# An antibody Fv against formate dehydrogenase

The target, from a formate dehydrogenase of unclassified Porticoccaceae: MSESKLQRLVDMINQIALNMSANGGEQMVADQVAQHLEKFWAPPMKALITQQPLGVDIGLTPIAQIAVQSLLKIQQAKLD

The starting Fv: VH: QVQLVQSGPEVKKPGASVKVSCKASGYNFTIYNISWVRQAPGQGLEWLGWILPYFDHTNYAQKFQGRVTMTTDTSTSTASMELRSLRSDDTAVYYCARLGYYFISGGGGGYGSWFDPWGQGTLVTVSS VL: DIQMTQSPVSLSASVGDRVTITCRASQSIGNDLNWYQQKPGRAPKLLIYYTSNLQTGGPSRFSGRGSETEFSLTISSLQPEDFATYYCQQLFGLPVTFGQGTKLEIK

Computed backbone of the complex, before any changes:
């Protein structure tokens, strides 16, 4: 494999979101994807995908972008 | 037809190592964790750990930390589990299982996960 | 670690009986509880996921319920093919843990 770690993570999130796409509306699917990432991904993987500069297109689908924002909210809530 | 097919039975002596393989088919291997679970004769189920294939990211149960190594080969869709420093109480059937995740038609907001499918199991016998 | 305690450890019942198996978690696990059926010499098979959802193709006589720390699996009318060992499993936290199993024997 010659893909970057970030591109691998983007590809994985996009596929996970696609697998869940029939679960409900966009926000519900995005929240479920975020719960999956929070539960099963290592902290460095979550950090890499959530720490990208604002406005930079890294290839996330619309639902996957919402999922990354939901993941940030989940992680912030745990620090409180 | 999601399927996990495991390697054949093994007989080992105490102190040796064993490597069990699990070949996956019928789904995108890279995005689902592969779990390893064992069952000693007449006993219940015991989780050893799991691996996320694309990054070889693992979580091991503390009991097996230091003795177990899990790896994947994405080009062959194969997960492997190696257990070292075998003891007689490591005699068990070893299963691989895919970590599936929850999809609710018409649903509430819950998210769940489970093991489905399971491999057929690999008997590892450790005897003096 | 989250401990999962099943009861009974074993059970004998007749065809047609209603059977209930319980599973108790040592801390709240929400609804993140699964049930597996295992027949002798075979791998476990997913039966119920996320507390109450019957796996596709599973017999409608199986149902699950509960939440938080208390869960149950019910077979409404026991059939001969239901002879098996049943395991609950939590996936709320790591390590993944299973109940000790309930062996169901048909009289």
């Amino acid at each position: 494999m010659s893909e970057s770690k970030l591109q691998r993570l983007v590809d994985m999130i996009n596929q996970i979101a696609l697998n869940m796409s029939a679960n409900g509306g966009e926000q519900m699917v995005a929240d479920q994807v975020a719960q999956h990432l929070e539960k099963f991904w290592a902290p460095p993987m979550k950090a890499l995908i959530t720490q990208q500069p604002l406005g930079v297109d890294i290839g996330l689908t619309p639902i996957a972008q919402i999922a990354v924002q939901s993941l940030l909210k989940i992680q912030q809530a745990k620090l409180d | 037809q999601v399927q996990l097919v495991q390697s054949g039975p093994e007989v080992k002596k105490p102190g040796a190592s064993v490597k069990v393989s699990c070949k996956a088919s019928g789904y995108n291997f890279t995005i689902y964790n592969i779990s390893w679970v064992r069952q000693a004769p007449g006993q219940g189920l015991e989780w050893l750990g799991w691996i996320l294939p694309y990054f070889d990211h693992t979580n091991y149960a503390q009991k097996f930390q230091g003795r177990v190594t899990m790896t994947t080969d994405t080009s062959t869709s194969t997960a492997s589990m190696e257990l070292r420093s075998l003891r007689s109480d490591d005699t068990a059937v070893y299963y691989c299982a895919r970590l599936g995740y929850y999809f609710i038609s018409g649903g509430g907001g819950g998210y769940g996960s489970w093991f489905d499918p399971w491999g057929q199991g690999t008997l590892v016998t450790v005897s003096s | 670690d989250i401990q999962m305690t099943q009861s009974p450890v074993s059970l004998s019942a007749s065809v047609g009986d209603r059977v209930t198996i319980t599973c108790r978690a040592s801390q709240s696990i929400g609804n993140d509880l699964n049930w597996y059926q295992q027949k002798p010499g075979r791998a476990p098979k997913l039966l119920i996921y996320y507390t109450s959802n019957l796996q596709t193709g599973g017999p409608s006589r199986f149902s699950g319920r509960g939440s938080e720390t208390e869960f149950s699996l019910t077979i409404s009318s026991l059939q001969p093919e239901d002879f098996a060992t049943y395991y609950c499993q939590q996936l709320f936290g790591l390590p993944v843990t299973f109940g000790q199993g309930t062996k169901l024997e048909i009289k």

Let us get our bearings. The site was largely helical, running along the target from Lys5 to Asn23 and from Gln32 to Phe40, then through a short loop to Met45. CDR-H1 and CDR-H2 gathered around Met12 and Met45, CDR-H3 covered Met20 and His36, and the light chain met Lys39.

Binder residues carry the label VH or VL and are numbered sequentially along each chain, not by an antibody scheme; unlabelled residues are the target's. Each mutant was compared with its parent, the best design up to then. Every structure and binding effect here was computed, and none was measured.

## CDR-H3, CDR-H2 and CDR-L3

We begin with VH Tyr111Phe, which rendered the binder less potent in the prediction. The tyrosine had lain against Met20, Gln32, Gln35, His36 and Phe40, with a hydrogen bond to His36. Phenylalanine lacks the hydroxyl, a plausible cost, but this mutant could not be placed reliably, so its contacts were unknown.

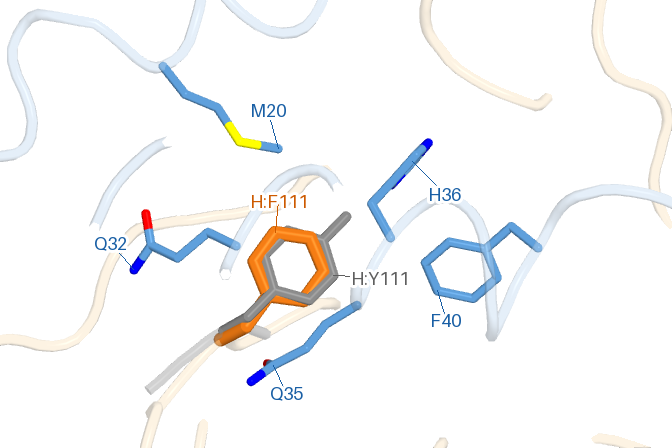
VH Tyr111Phe with Met20, Gln32, Gln35, His36 and Phe40; in the close-ups, old side chains are gray, new ones orange and target residues blue. Each close-up shows one of several predicted models, with close polar atoms joined by dashes; a bond that most other predictions lack is treated as absent in the text.

For VH Phe55Trp, the computed call was essentially unchanged binding. The larger ring kept Lys5, Leu9 and Met45 but let go of Arg8. Elsewhere, VH Tyr102 gained packing on Asn23, while VH Tyr54 lost its hydrogen bond to Glu3 and VH Ser113 left Phe40. Either aromatic apparently suited this patch, and phenylalanine stayed.

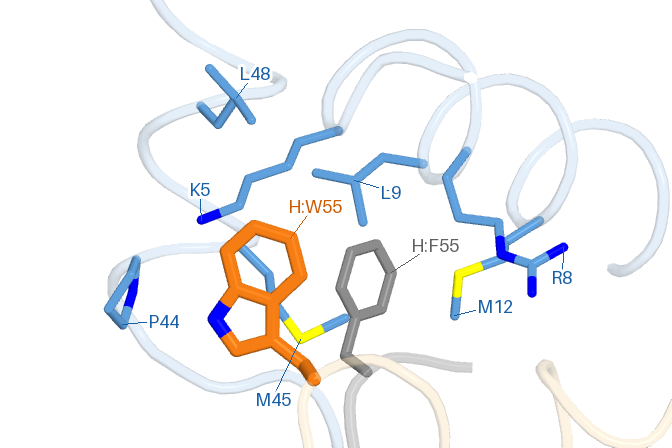
VH Phe55Trp with Lys5, Arg8, Leu9 and Met45.

It would seem that VH Ile104Pro/VL Leu94Phe left predicted affinity higher. The leucine had found no lasting partner, whereas the phenylalanine reached Phe40, ring against ring. The proline only grazed Ala22 and Asn23, though it may have stiffened CDR-H3, and the VH Tyr54 bond to Glu3 disappeared. We cannot divide the credit; both changes entered the parent.

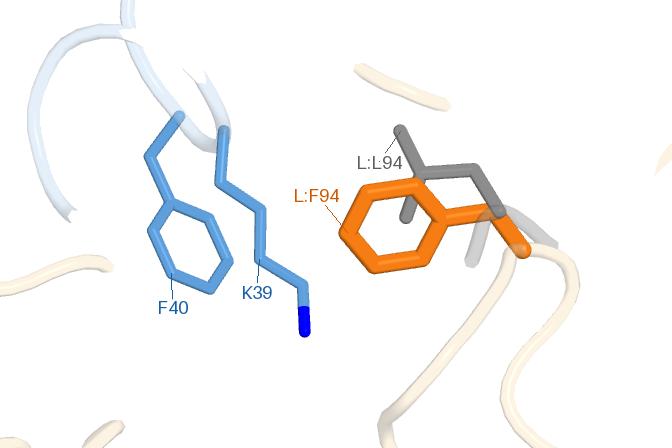
VL Leu94Phe with Lys39 and Phe40.

VH Tyr111Pro was predicted to make that parent bind worse. Proline held Gln32 and Gln35 but gave up Met20, Phe40 and His36, hydrogen bond included. The backbone of VH Gly110 also lost its bond to Gln32. So short a ring presumably could not span the surface that tyrosine had covered.

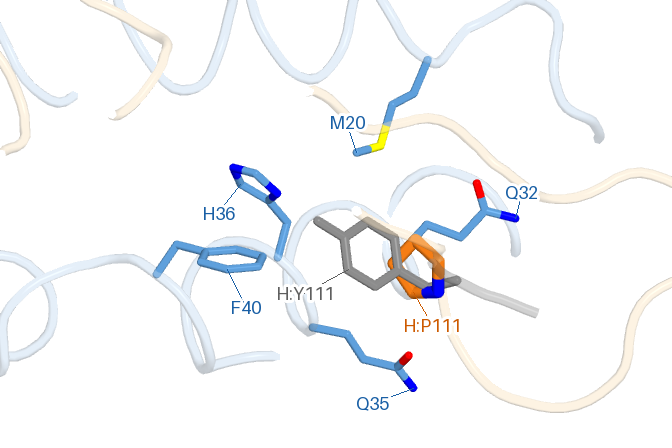
VH Tyr111Pro with Met20, Gln32, Gln35, His36 and Phe40.

The binder bearing VH Tyr111Phe, now on the newer background, was expected to stick less well than its parent. The ring merely brushed Gln32 and Gln35, and the bonds from this position to His36 and from VH Gly110 to Gln32 were gone. Removing one oxygen undid most of the packing, suggesting that the hydroxyl helped seat the whole ring.

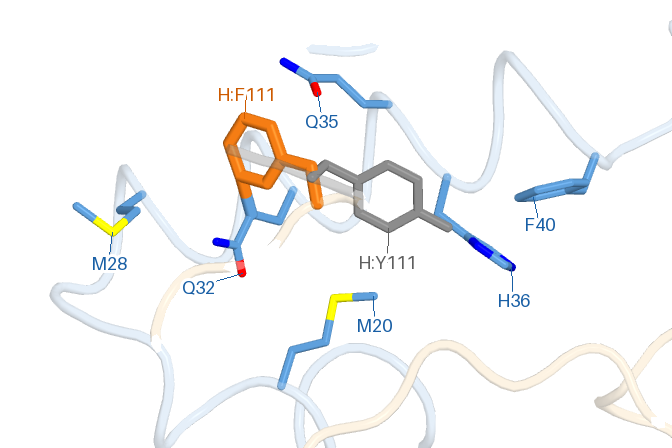
VH Tyr111Phe with Met20, Met28, Gln32, Gln35, His36 and Phe40.

VH Phe103Ala rendered the binder more potent, as modelled. In this parent the phenylalanine only skimmed Asn23 and Gln32; alanine still skimmed Asn23, and the VH Gly110 bond to Gln32 was lost. Those contacts do not explain a gain. Perhaps a greasy ring with little to do was a burden beside polar residues. The alanine was carried forward.

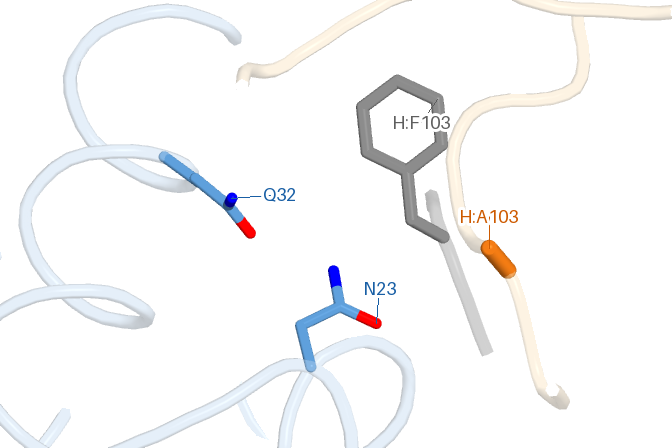
VH Phe103Ala with Asn23 and Gln32.

With VH Tyr111His, the prediction was weaker binding. Histidine made a hydrogen bond to Gln32, in place of tyrosine's bond to His36 and all its packing. A smaller polar ring could find a partner, then, but apparently could not replace that broad contact.

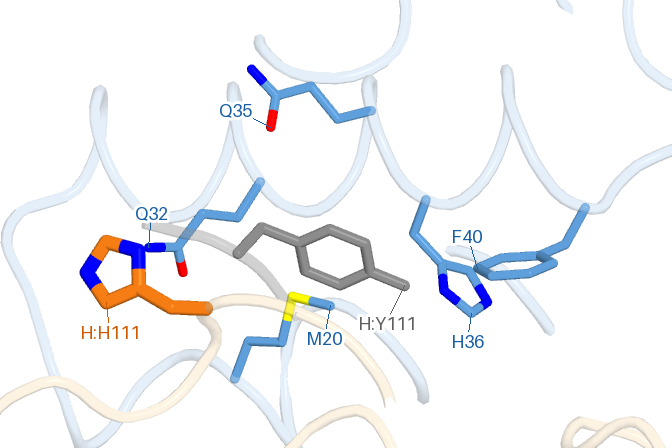
VH Tyr111His with Met20, Gln32, Gln35, His36 and Phe40.

VH Thr30Ser/VH Tyr111Leu appeared to leave computed affinity far lower. The serine traded threonine's faint touch on Met12 for a hydrogen bond to Arg8. The leucine, neither aromatic nor polar, retained only Met20. Given the earlier mutants, losing the tyrosine was the likelier cause, although the pair was not separated.

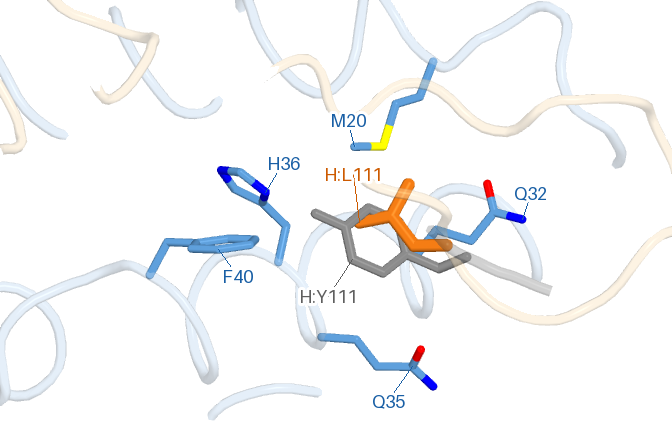
VH Tyr111Leu with Met20, Gln32, Gln35, His36 and Phe40.

VH Tyr101Arg made the binder, by prediction, bind much as before. But look at where it sat. Tyrosine had rested on Ile16, Met20 and His36, while arginine lay against Gln51 and Leu72 in a different pose. This told us little about whether arginine suited the original site, and the parent kept its tyrosine.

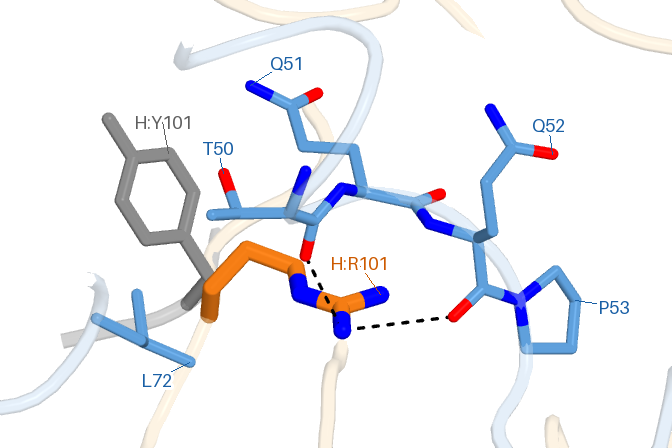
VH Tyr101Arg with Gln51 and Leu72, the old binder laid onto the new pose.

## CDR-H1 and the helix around Gln15

The binder bearing VH Tyr32Ser was predicted to stick better than the parent. Tyrosine's hydrogen bond to Asn19 vanished, serine made no persistent contact, and VH Tyr111 came off Phe40. Losses alone hardly explain this. In the resulting model, however, VH Tyr101 hydrogen-bonded to Asn19 and packed there alongside VH Tyr102, so the smaller residue may have left room for CDR-H3. This mutant became the parent.

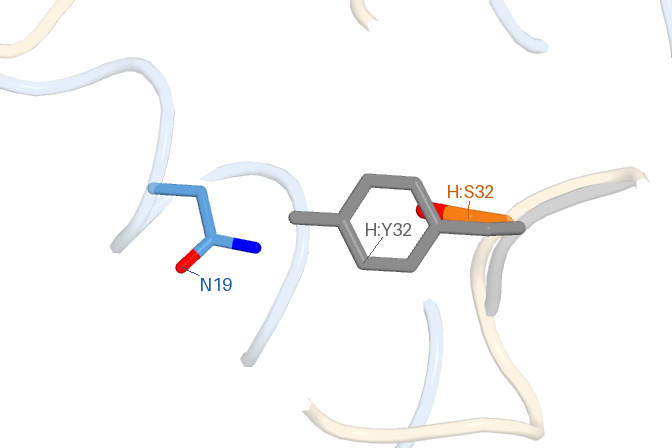
VH Tyr32Ser with Asn19.

Next door, VH Ile31Tyr rendered the modelled binder less potent. Isoleucine had fitted against Met12, Gln15 and Ile16; tyrosine kept Met12 and Gln15 but missed Ile16. A compact, branched side chain probably matched this stretch of helix better than a long, flat one.

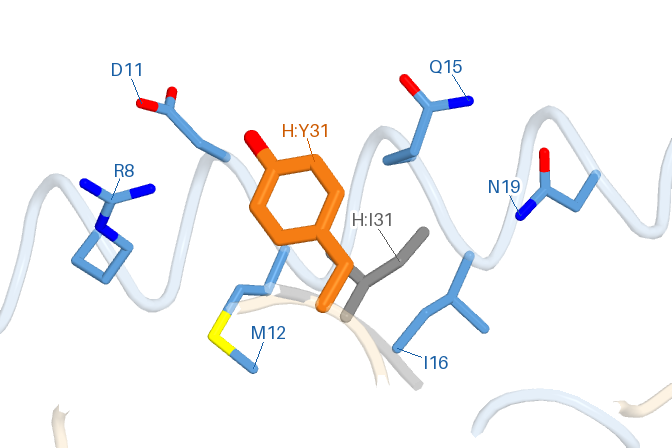
VH Ile31Tyr with Met12, Gln15 and Ile16.

## The Lys39 and Phe40 patch

For VL Leu91Val, the call was no real difference in predicted binding. This position hydrogen-bonded to Lys39 through its backbone, which valine did too, and that likely explains the tolerance. VH Tyr101 lost its packing on Asn19, and the leucine was retained.

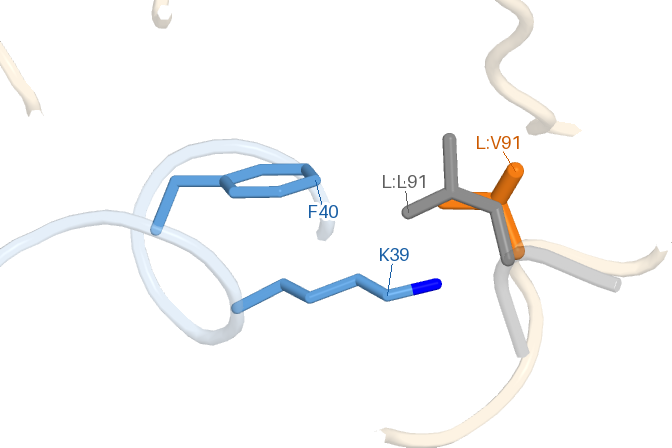
VL Leu91Val with Lys39 and Phe40.

It would seem that VH Leu52Val/VL Phe94Trp left expected affinity lower. Valine, a carbon shorter, held Met45 but no longer reached Met12. Tryptophan lay on Lys39 and Phe40, as phenylalanine had. Around them, VH Ile31 lost Ile16, VH Trp50 lost Phe40 and VH His57 lost Trp41. The hydrophobic patch apparently loosened, though either change could have contributed.

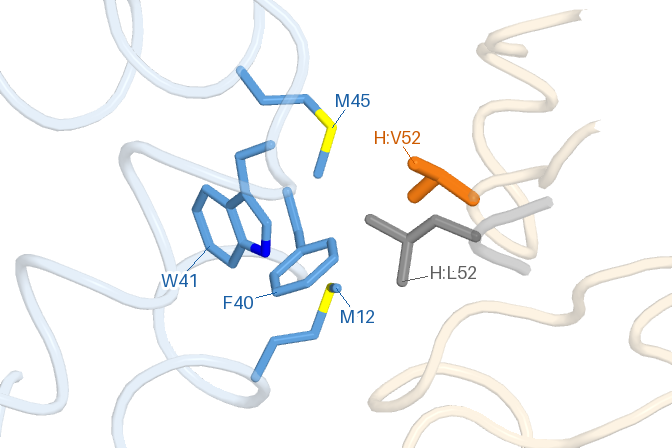
VH Leu52Val with Met12, Phe40, Trp41 and Met45.

## CDR-H3 between Asn19 and His36

VH Pro104Ile/VH Ser105Glu was computed to make the binder bind worse. The proline and serine had only grazed Ala22, and neither replacement kept a stable contact. The backbone of VH Gly109 gained a bond to Gln32, while VH Tyr101 stopped packing on Asn19. An altered loop shape might account for this, but we cannot tell the removal of proline from the addition of charge.

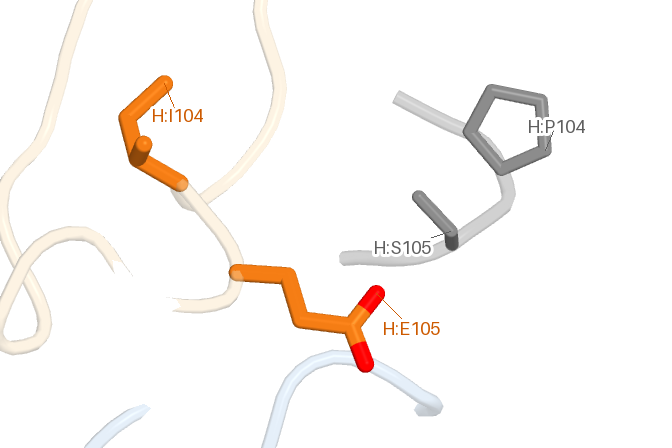
VH Pro104Ile/VH Ser105Glu, the old binder laid onto the new pose, with no target residue near enough to draw.

The binder bearing VH Tyr101Asn was predicted to stick far worse than the parent. Tyrosine had covered Ile16, Asn19, Met20 and His36 and hydrogen-bonded to Asn19. Asparagine packed only against Met20, with a hydrogen bond to His36, and VH Gly110 regained its bond to Gln32. In this pose, new polar links seemed a poor exchange for the ring's buried surface.

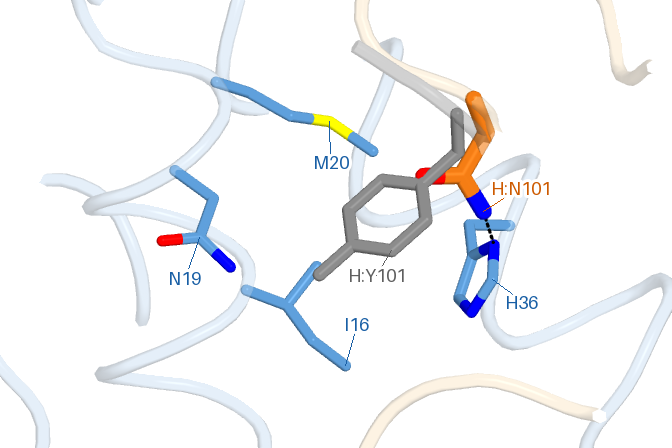
VH Tyr101Asn with Ile16, Asn19, Met20 and His36.

VH Tyr102Gln/VH Gly109Tyr rendered the binder much less potent in the calculation. Glutamine stayed on Asn19 and bonded to its backbone, but abandoned Met20. The new tyrosine lay on Asn23, where glycine had only brushed Gln32. VH Ile31 also lost Ile16, and VH Tyr101 its packing on Asn19. Uncovering the methionine, restricting a flexible loop, or both could have been responsible.

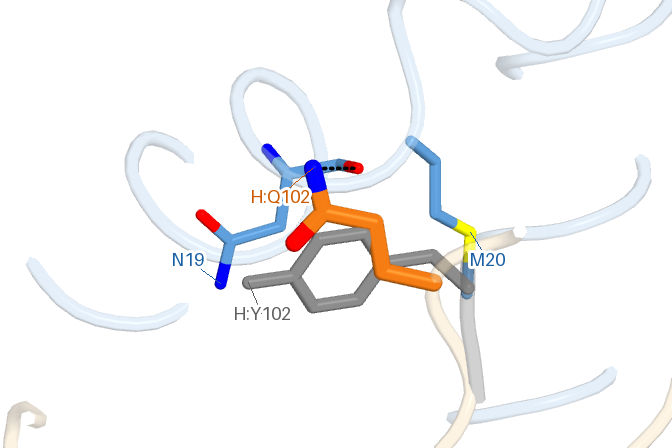
VH Tyr102Gln with Asn19 and Met20.

For VH Tyr102Arg/VH Tyr111Phe, the predicted verdict was greatly weakened binding. Arginine kept Asn19 but not Met20. Phenylalanine kept only Gln32, losing Met20, Gln35 and the bond to His36, and VH Tyr101 parted from Asn19 altogether. Both changes withdrew a ring from Met20, which plausibly mattered, though arginine's own share was unresolved.

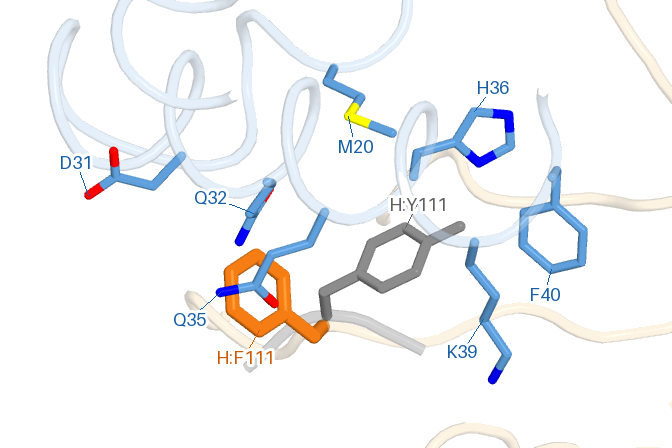
VH Tyr111Phe with Met20, Gln32, Gln35 and His36.

## CDR-L3 at Lys39

VL Phe92Trp/VL Phe94Trp seemed to leave predicted affinity about where it was. The backbone bond from VL position 92 to Lys39 survived, and VL Trp94 covered Lys39 and Phe40 like its predecessor, while VH Ile31 lost Ile16. The larger rings were tolerated but not adopted. That hints, without proving it, that VH Leu52Val was the costly half of the earlier pair.

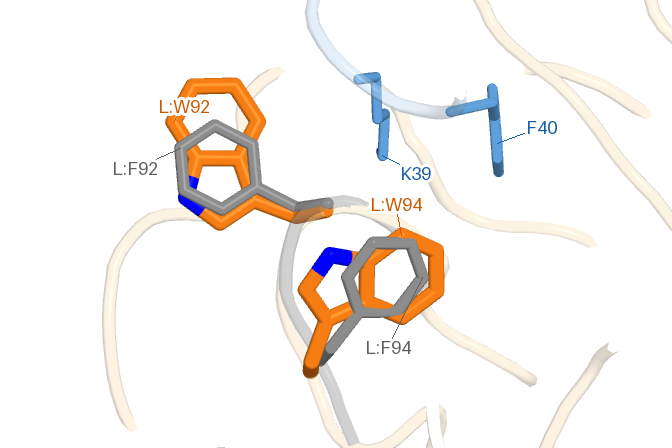
VL Phe92Trp/VL Phe94Trp with Lys39 and Phe40.

## The whole interface

The best design overall carried VH Tyr32Ser/VH Phe103Ala/VH Ile104Pro/VL Leu94Phe. It was predicted to bind far better than the starting Fv, with a confidently modelled interface.

Its sequence: VH: QVQLVQSGPEVKKPGASVKVSCKASGYNFTISNISWVRQAPGQGLEWLGWILPYFDHTNYAQKFQGRVTMTTDTSTSTASMELRSLRSDDTAVYYCARLGYYAPSGGGGGYGSWFDPWGQGTLVTVSS VL: DIQMTQSPVSLSASVGDRVTITCRASQSIGNDLNWYQQKPGRAPKLLIYYTSNLQTGGPSRFSGRGSETEFSLTISSLQPEDFATYYCQQLFGFPVTFGQGTKLEIK

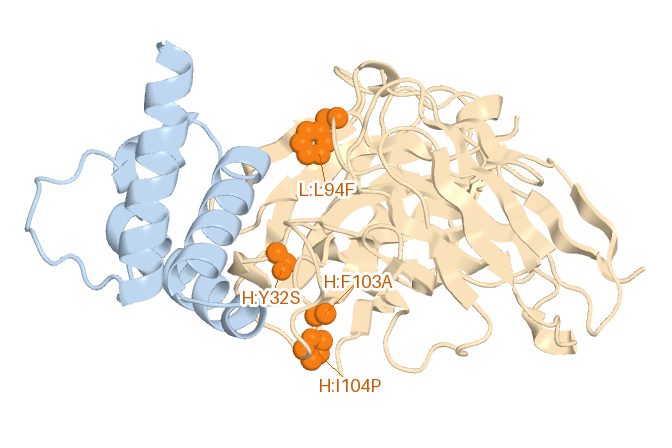
The final complex, with the target pale blue, the binder pale orange and side chains that differ from the start as orange spheres.

So what did this target want? The predictions favored tyrosines around Met20. VH Tyr111 combined broad packing with a hydrogen bond to His36, and no replacement tried matched it. VH Tyr101 linked Ile16, Asn19, Met20 and His36, and only a different pose did as well without it. VH Tyr102 completed the cover, though it was changed only in pairs.

Around Met12 and Met45, the models favored branched aliphatic residues, VH Ile31 and probably VH Leu52, with an aromatic at VH position 55. Phe40 was met by VH Trp50, VH Leu99 and an aromatic at VL position 94. Lys39 was held by a salt bridge from VL Asp32, which was never varied, and by the backbone at VL positions 91 and 92, where similar side chains were tolerated.

At the margins, the predictions favored small residues at VH positions 32 and 103 and, less certainly, proline at VH position 104. They argued against a bulky ring at VH position 31, against stripping the hydroxyl from VH Tyr111, and against giving up the aromatic packing around Met20 for a new hydrogen bond.